# Editing a minibinder against a bacterial DUF3168 protein

The target is a bacterial DUF3168 domain-containing protein: MTAPGDLQQALFLRLKSDASLSALLGGAGLLERATDNVAFPYVTSGQTSAFDWDTGAENNDDQLITLHVWSKAHGEAETRAIMDAIKARLAGAVLVIGPRGQTRLSLEFSEARYDEELLVHHGLLRFRALTQENA

The starting design is a 91-residue minibinder: MEEFKRRFFEYLFEEIVESLPGLTEEEKEALREALYELVMRAKSKEELKRIEADIFAELELFRHLVPPEQFVAFVLPRIMRLIERKLRAMR

In silico complex, binder last:
């Protein structure tokens, strides 16, 4: 099993090390799991797809990973700035994760919108994580 | 593509039901019918990935923003509206 925790940890470590993103979020704004009493803005990890999107047996791991940006600022500027910082840090990145070798990240899509029921700006980013084990 | 979509539908339906414990049989059947139609109308893996992402986003939005005992009542109507909206966009 590709350990979702290992990939999530590597992903969040990479995000935590980015000065631009840290400035936008403040100290506690990167959460692998949402918790009560989180101050806006913040980023959470979404549910990883467990479906086998790549039916070719030779490609060992092909995962879809979701990040959510949450903001209550007026307008979309804060949400878009955080999304842009995430894209700049992650899109095209190659991560080395434990015994699994290299994981290549690519942006599948991103979208920002306002949820009028919850009164929150929500940014959705989905990345493809393609892992090839070291030979 | 029909077999791939059938497997995806079964997977996604199970994920939703698992995330919304306490659905009535009527609610499950309504969800099953709507989701099946949506999945079978999708024309690409990219559309299926978008469907999954949008549904998972609804489930994730409410895990920490709504008391657990109200989760199904709040989330199921949003998922059903999402499915209906996507179906209308495909016509």
């Amino acid at each position: 099993m590709t350990a979702p925790g290992d990939l999530q940890q590597a992903l969040f470590l990479r995000l935590k090390s980015d000065a631009s993103l840290s400035a936008l979020l403040g100290g506690a704004g990167l959460l692998e799991r949402a918790t009560d009493n989180v101050a806006f803005p913040y980023v959470t990890s979404g549910q990883t797809s467990a479906f086998d999107w790549d039916t070719g047996a030779e490609n060992n791991d092909d995962q879809l990973i979701t990040l959510h940006v949450w903001s209550k600022a007026h307008g979309e500027a804060e949400t878009r700035a955080i999304m842009d910082a995430i894209k700049a840090r992650l899109a095209g990145a190659v991560l080395v994760i434990g015994p699994r070798g290299q994981t290549r990240l690519s942006l599948e899509f991103s979208e920002a919108r306002y949820d009028e029921e919850l009164l929150v700006h929500h940014g959705l980013l989905r990345f493809r994580a393609l892992t090839q084990e070291n030979a | 593509m029909e077999e791939f979509k059938r497997r995806f539908f079964e997977y996604l339906f199970e994920e939703i039901v698992e995330s919304l414990p306490g659905l009535t049989e009527e609610e499950k059947e309504a969800l099953r019918e709507a989701l099946y139609e949506l999945v079978m109308r999708a024309k690409s893996k990219e559309e299926l990935k978008r469907i999954e992402a949008d549904i998972f986003a609804e489930l994730e939005l409410f895990r920490h923003l709504v008391p657990p005992e109200q989760f199904v009542a709040f989330v199921l109507p949003r998922i059903m509206r999402l499915i209906e909206r996507k179906l209308r966009a495909m016509r």

The site spans several target strands and their neighbouring loops. The binder's first helix meets target Phe51 and Trp53, while its third helix crosses target Arg126, Phe109, Gln47 and His68. The binder loop that follows reaches target Tyr42, Trp70 and Leu118, and the fourth helix faces the target's acidic Asp115 and Glu117.

All structures and binding outcomes here are computed, not measured. Each trial edits the incumbent, the best design so far, and edits carry forward only if they improve on it.

## Trial 1: p.Leu61Ile

Leu61, in the binder loop, rests against target Trp70 and Leu118. With p.Leu61Ile introduced, predicted affinity holds about steady, and the incumbent stays.

Isoleucine keeps both partners and adds target His122, while binder Lys49 loses its salt bridge to target Glu108. Either hydrophobic shape appears to suit this patch.

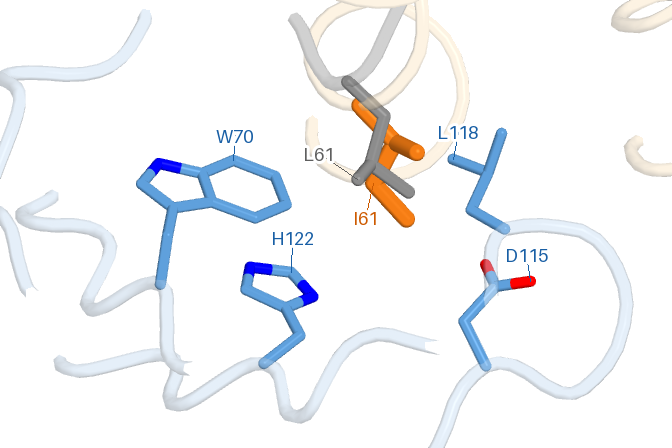
The p.Leu61Ile edit, with the old side chain in gray, the new one in orange, and target Trp70, Leu118 and His122 in blue. Each close-up shows one of several predicted models, with close polar atoms joined by dashes; the text follows the consensus of the predictions, so the two can differ.

## Trial 2: p.Leu48Tyr and p.Asp54Val

On the binder's third helix, Leu48 touches target Trp53, and Asp54 sits near the like-charged target Glu111. Together, the edits seem not to matter for predicted binding, so neither is kept.

Tyrosine still meets target Trp53, and valine only grazes target Glu111 and Leu124. Removing a charge repulsion might be expected to help, but the pair shows no net benefit.

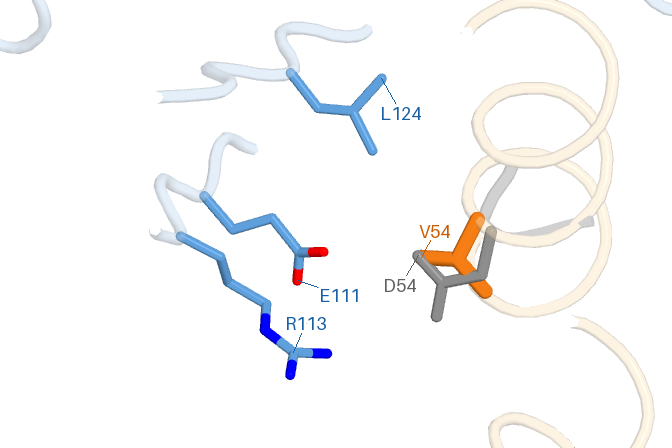
The p.Asp54Val edit beside target Glu111, Arg113 and Leu124.

## Trial 3: p.Glu60Arg

Glu60 ends the binder's third helix and lies against target His68. Once p.Glu60Arg is in the sequence, affinity is expected to be roughly unchanged, and the incumbent remains.

Arginine leans on target Gln47 instead. Tolerance of a reversed charge suggests that the glutamate's charge contributes little where it sits.

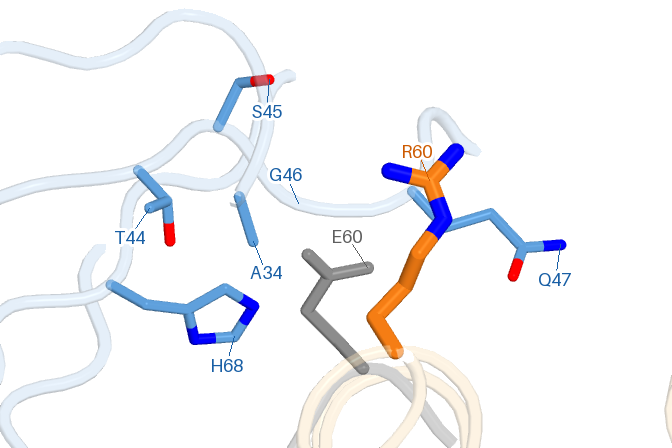
The p.Glu60Arg edit with target Gly46, Gln47 and His68.

## Trial 4: p.Lys45Ile and p.Ala57Gln

In the binder's third helix, Lys45 hydrogen-bonds to the backbone of target Trp53, and Ala57 lightly brushes target His68 and His122. The computed call for the pair is a loss, and both are dropped.

Isoleucine trades the hydrogen bond for packing. Glutamine contacts both histidines and hydrogen-bonds to target His122, but binder Phe74 loses target Glu117 and Leu118. Extra bulk at position 57 may displace the fourth helix, though neither edit is tested alone.

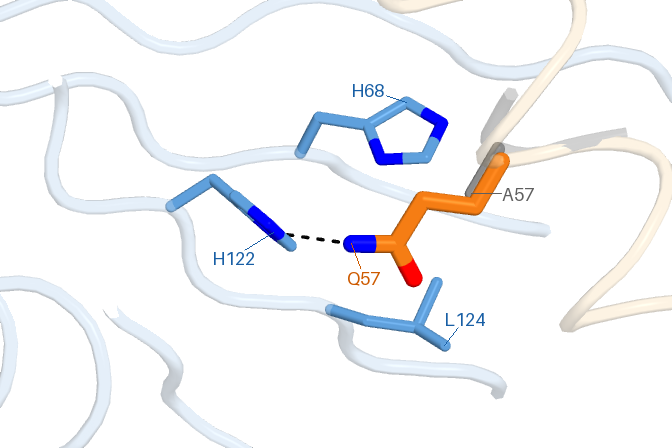
The p.Ala57Gln edit near target His68, His122 and Leu124.

## Trial 5: p.Lys49Trp

Binder Lys49, on the third helix, lies along target Trp53 and Leu64, pairs with target Glu108, and hydrogen-bonds through its backbone to target Arg126. With p.Lys49Trp in place, the binder is predicted to underperform the incumbent, so lysine stays.

Tryptophan keeps these neighbours but cannot form the salt bridge. Lysine probably fits because it offers both a hydrocarbon stem and a charged tip.

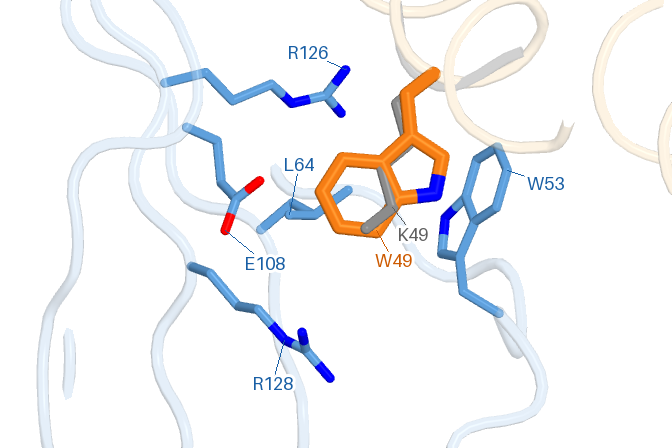
The p.Lys49Trp edit among target Trp53, Leu64, Glu108 and Arg126.

## Trial 6: p.Arg50Met

Next along the helix, binder Arg50 contacts target Phe109 and forms a salt bridge with target Glu111. With p.Arg50Met, the binder is expected to bind less tightly, and the edit is discarded.

Methionine retains the aromatic contact without the salt bridge, and binder Ala53 loses its contact with target Phe109. The charge pair may help seat this stretch of helix.

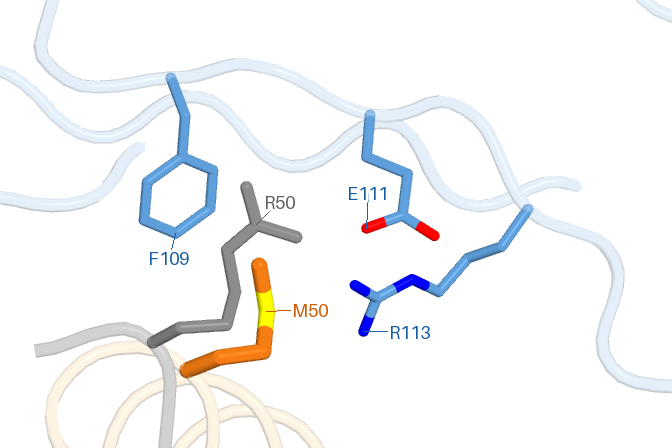
The p.Arg50Met edit with target Phe109, Glu111 and Arg113.

## Trial 7: p.Leu65Met

Leu65, in the binder loop, touches target Leu118. With p.Leu65Met introduced, modelled affinity stays about level, and leucine is retained.

The longer, flexible methionine also reaches target Phe40 and Trp70. The contacts alone do not explain why this brings no gain.

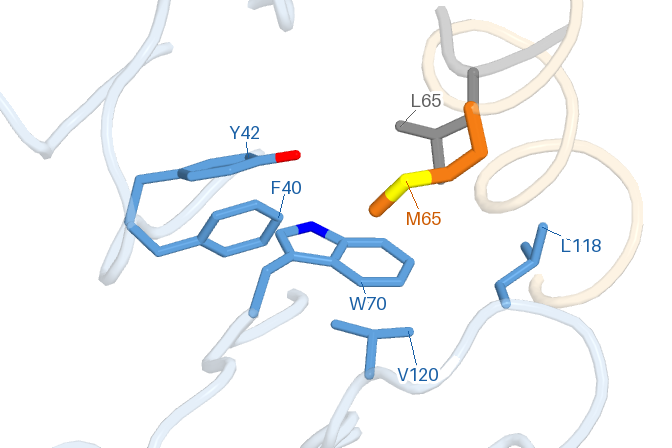
The p.Leu65Met edit beside target Phe40, Trp70 and Leu118.

## Trial 8: p.Glu52Leu

Glu52, on the binder's third helix, hydrogen-bonds to target Ser49 and forms a salt bridge with target Arg126. In the prediction, p.Glu52Leu seems to make little difference to binding, and it is not adopted.

Leucine hardly reaches the target. Binder Lys49 gives up several contacts and bonds to the backbone of target Asp62, while binder Glu46 pairs with target Arg128. This rearrangement may compensate for the missing glutamate.

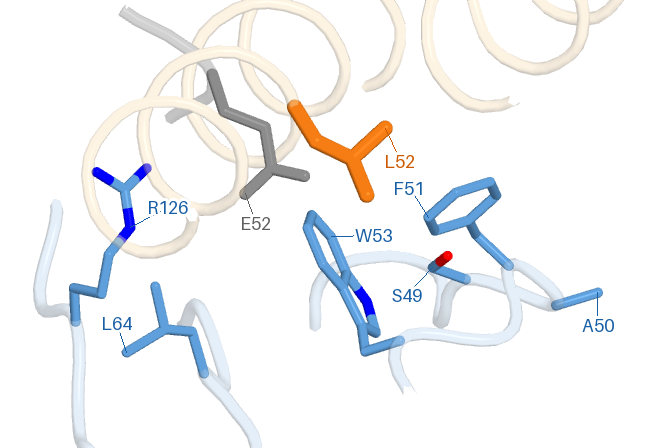
The p.Glu52Leu edit with target Ser49, Trp53 and Arg126.

## Trial 9: p.Glu60Asp

This edit shortens binder Glu60, which rests on target His68, by one carbon. Once p.Glu60Asp is in the sequence, predicted affinity is higher, and this design becomes the incumbent.

Aspartate nestles against target Gly46 and His68, hydrogen-bonding to that histidine and to the backbone of target Gln47. The shorter chain probably places its carboxylate where it can make bonds that neither glutamate nor arginine makes.

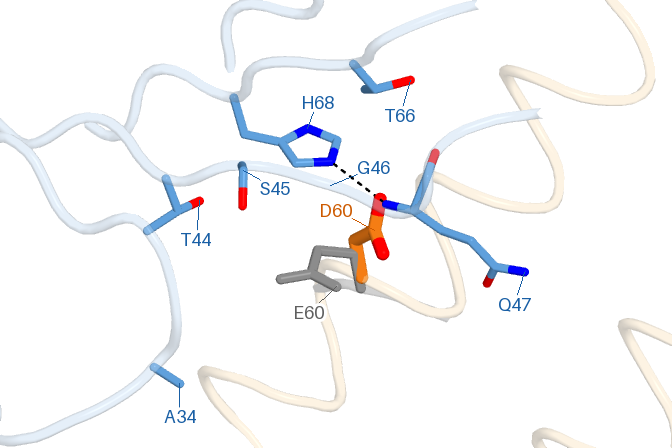
The p.Glu60Asp edit among target Gly46, Gln47 and His68.

## Trial 10: p.Glu52Trp and p.Arg78Phe

Binder Glu52 engages target Ser49 and Arg126, while Arg78, on the binder's fourth helix, forms salt bridges with target Asp115 and Glu117. The computed call for these edits is a large loss, and the incumbent stands.

No reliable bound arrangement emerges, so there are no new contacts to interpret. Swapping both charged residues for bulky aromatics may cost charge pairing and fit, but their effects cannot be separated.

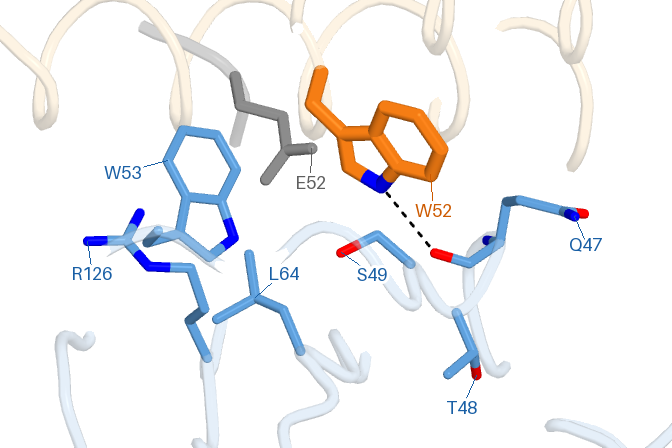
The p.Glu52Trp edit with target Ser49, Trp53 and Arg126.

## Trial 11: p.Phe4Leu

Phe4, early in the binder's first helix, sits against target Phe51 and Trp53. With p.Phe4Leu in place, the binder is predicted to outperform the incumbent, so the edit carries forward alongside p.Glu60Asp.

Leucine keeps only target Trp53. However, binder Arg7 now hydrogen-bonds to the backbone of target Thr55, and binder Tyr11 meets target Glu58. The smaller side chain may let the helix settle against this target loop, even though some third-helix contacts lapse.

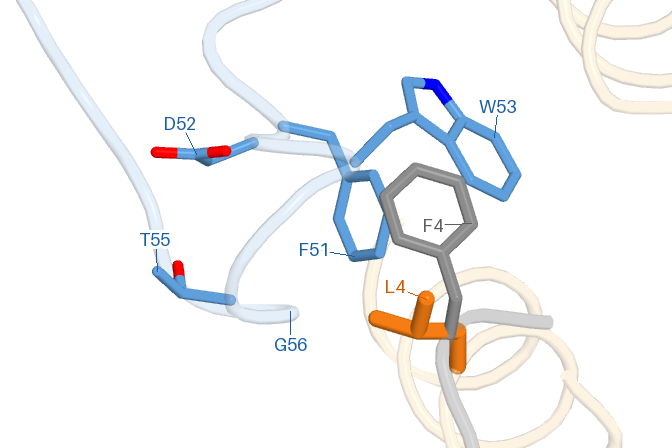
The p.Phe4Leu edit beside target Phe51, Trp53 and Thr55.

## Trial 12: p.Arg63Gln and p.Arg78His

Arg63, in the binder loop, only skims target Ala34, whereas binder Arg78 pairs with target Asp115 and Glu117. Together, the edits seem to hurt predicted binding badly, and neither is kept.

Glutamine finds no lasting partner, and histidine offers a hydrogen bond to target Glu117 in place of the salt bridges. Binder Asp54 also loses a salt bridge to target Arg113. Weaker charge pairing is a plausible cause, although either edit could contribute.

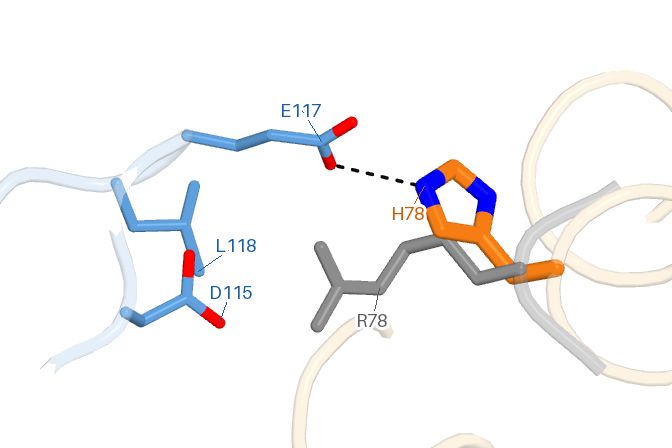
The p.Arg78His edit near target Asp115, Glu117 and Leu118.

## Trial 13: p.Glu15Trp and p.Leu59Pro

Glu15, on the binder's first helix, hydrogen-bonds to target Gln47 and lies near the like-charged target Glu58. Binder Leu59, on the third helix, just reaches the same glutamine. With both edits introduced, predicted affinity falls sharply, and the incumbent stays.

Neither new residue makes much contact, and binder Asp60 loses its hold on target Gly46 and the Gln47 backbone. Proline lacks the backbone hydrogen a helix needs and may distort this turn, though the tryptophan could share responsibility.

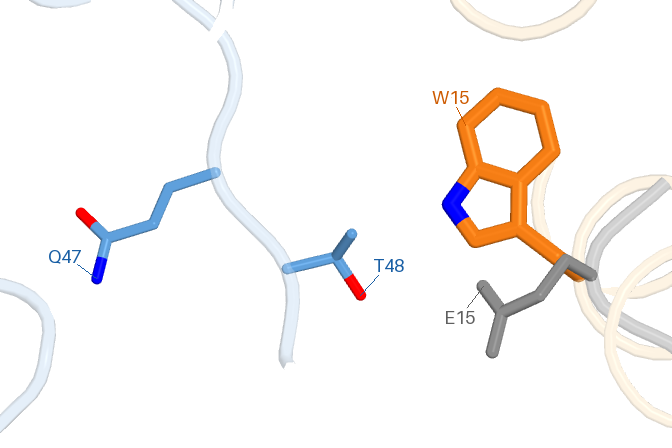
The p.Glu15Trp edit with target Gln47 and Thr48.

## Trial 14: p.Glu15Lys and p.Phe62Pro

Binder Glu15 again starts bonded to target Gln47 and close to target Glu58. Phe62, in the binder loop, has no consistent target contact. With these edits, the binder is expected to bind more tightly, and both join the incumbent.

Proline tucks against target Ala34, Tyr42 and Trp70, and binder His64 gains target Val38 and Phe40. Lysine only brushes target Gln47, which now hydrogen-bonds to binder Ser19. Proline may shape the loop to this aromatic surface while lysine relieves charge repulsion, but the credit belongs to the pair.

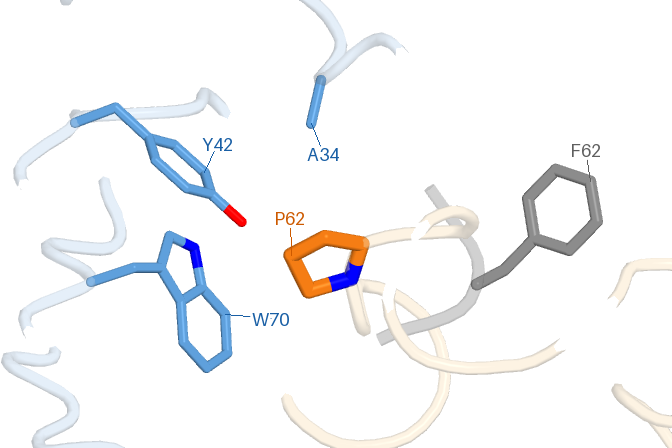
The p.Phe62Pro edit with target Ala34, Tyr42 and Trp70, the old binder overlaid on the new pose.

## Trial 15: p.Asp60Thr

Binder Asp60 touches target Gly46 and hydrogen-bonds to target His68 and the Gln47 backbone. Once p.Asp60Thr is in the sequence, affinity is predicted to be lower, so aspartate remains.

Threonine rests against target Gln47 without either bond, and first-helix contacts with target Thr55, Gly56 and Glu58 disappear. Taken with glutamate and arginine, this suggests the position favors short reach and a carboxylate together.

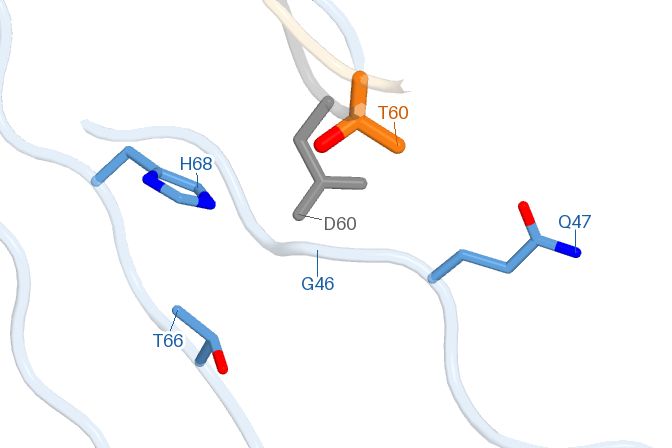
The p.Asp60Thr edit beside target Gly46, Gln47 and His68.

## Trial 16: p.Ala53Pro and p.Ala57Gly

In the binder's third helix, Ala53 sits against target Phe109 and Arg126, and Ala57 grazes target His68, Arg113 and His122. The computed call for the pair is a heavy loss, and both alanines stay.

Of its predecessor's partners, proline keeps only target Arg126. Glycine makes faint contact, and binder Lys45 and Lys49 lose packing. Both new residues tend to destabilize helices, a likely explanation that singles out neither.

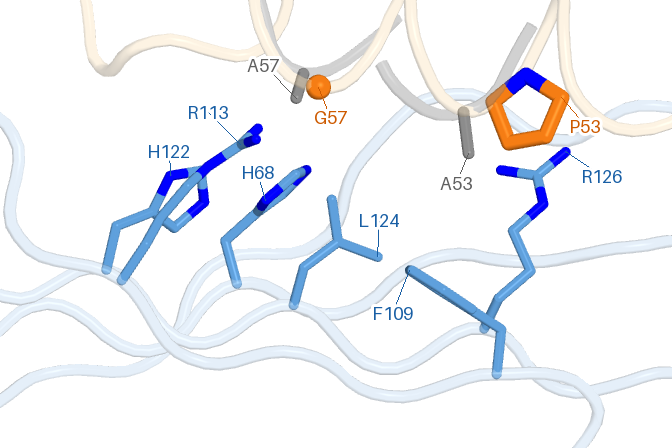
The p.Ala53Pro and p.Ala57Gly edits with target His68, Phe109, His122 and Arg126.

## Trial 17: p.Arg81His

Arg81, on the binder's fourth helix, forms a salt bridge with target Glu117. With p.Arg81His in place, the binder roughly matches the incumbent in predicted affinity, and the edit is not carried forward.

Histidine makes no persistent target contact. The bridge appears dispensable, perhaps because binder Arg78 already engages the same glutamate.

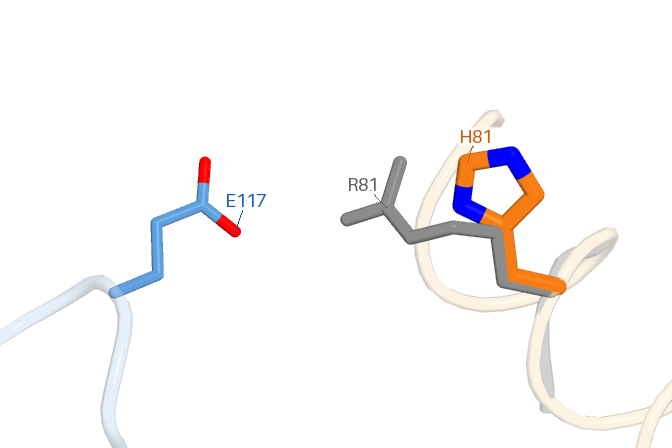
The p.Arg81His edit near target Glu117.

## Trial 18: p.Glu52Asp

Binder Glu52 hydrogen-bonds to target Ser49 and lies against target Arg126 in a salt bridge. With p.Glu52Asp, the binder is expected to bind less tightly, so glutamate stays.

Aspartate keeps the salt bridge and touches target Trp53, but loses the serine bond. That loss is an incomplete explanation, since leucine also lacks the bond and is tolerated in the starting design. Holding the bridge with a shorter chain may instead pull the helix into a poorer position.

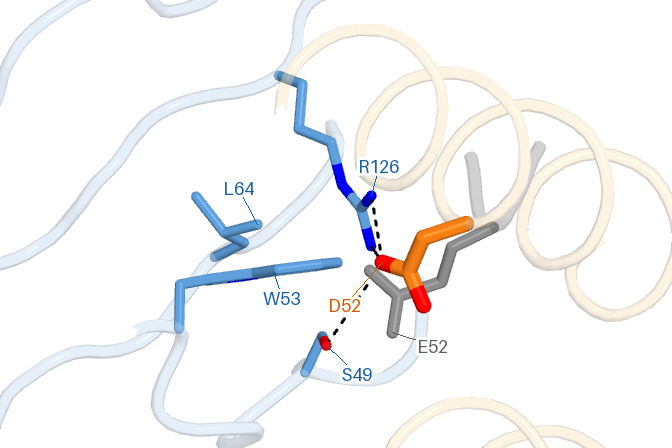
The p.Glu52Asp edit among target Ser49, Trp53, Leu64 and Arg126.

## The resulting design

The best design overall comes from trial 14 and carries p.Phe4Leu, p.Glu15Lys, p.Glu60Asp and p.Phe62Pro. Its predicted binding is far better than the starting design's, and its interface is modelled with confidence.

Its sequence is: MEELKRRFFEYLFEKIVESLPGLTEEEKEALREALYELVMRAKSKEELKRIEADIFAELDLPRHLVPPEQFVAFVLPRIMRLIERKLRAMR

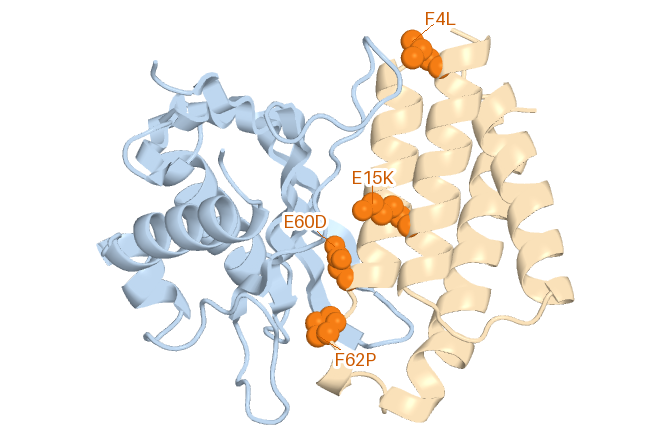
The whole final complex, with the target in pale blue, the binder in pale orange, and side chains that differ from the start as orange spheres.

## What this target wants from a binder

Along the binder's third helix, the predictions favor well-placed polar groups. The clearest is Asp60, which bonds to target His68 and the Gln47 backbone. Binder Lys49 and Arg50 fare better than the uncharged replacements tried, although Arg50 keeps only its contact with target Phe109 in the final model. At binder position 52, glutamate is preferred to aspartate.

On either side, the favored design covers aromatic patches. Binder Leu4, Phe8 and Tyr11 meet the patch at target Phe51 and Trp53, with leucine preferred to phenylalanine at position 4. Binder Leu61, Pro62, His64 and Leu65 cover the surface around target Tyr42, Trp70 and Leu118, and positions 61 and 65 accept similar hydrophobic residues. Binder Pro62 and Lys15 are supported only as a pair.

The predictions also favor keeping binder Arg78 opposite target Asp115 and Glu117, keeping Ala57 small, and avoiding proline or glycine within the third helix, though all of that evidence comes from paired edits. Extra bulk brings no predicted gain in these trials. The better designs keep the third helix intact and match each side chain's length and chemistry to the surface it faces.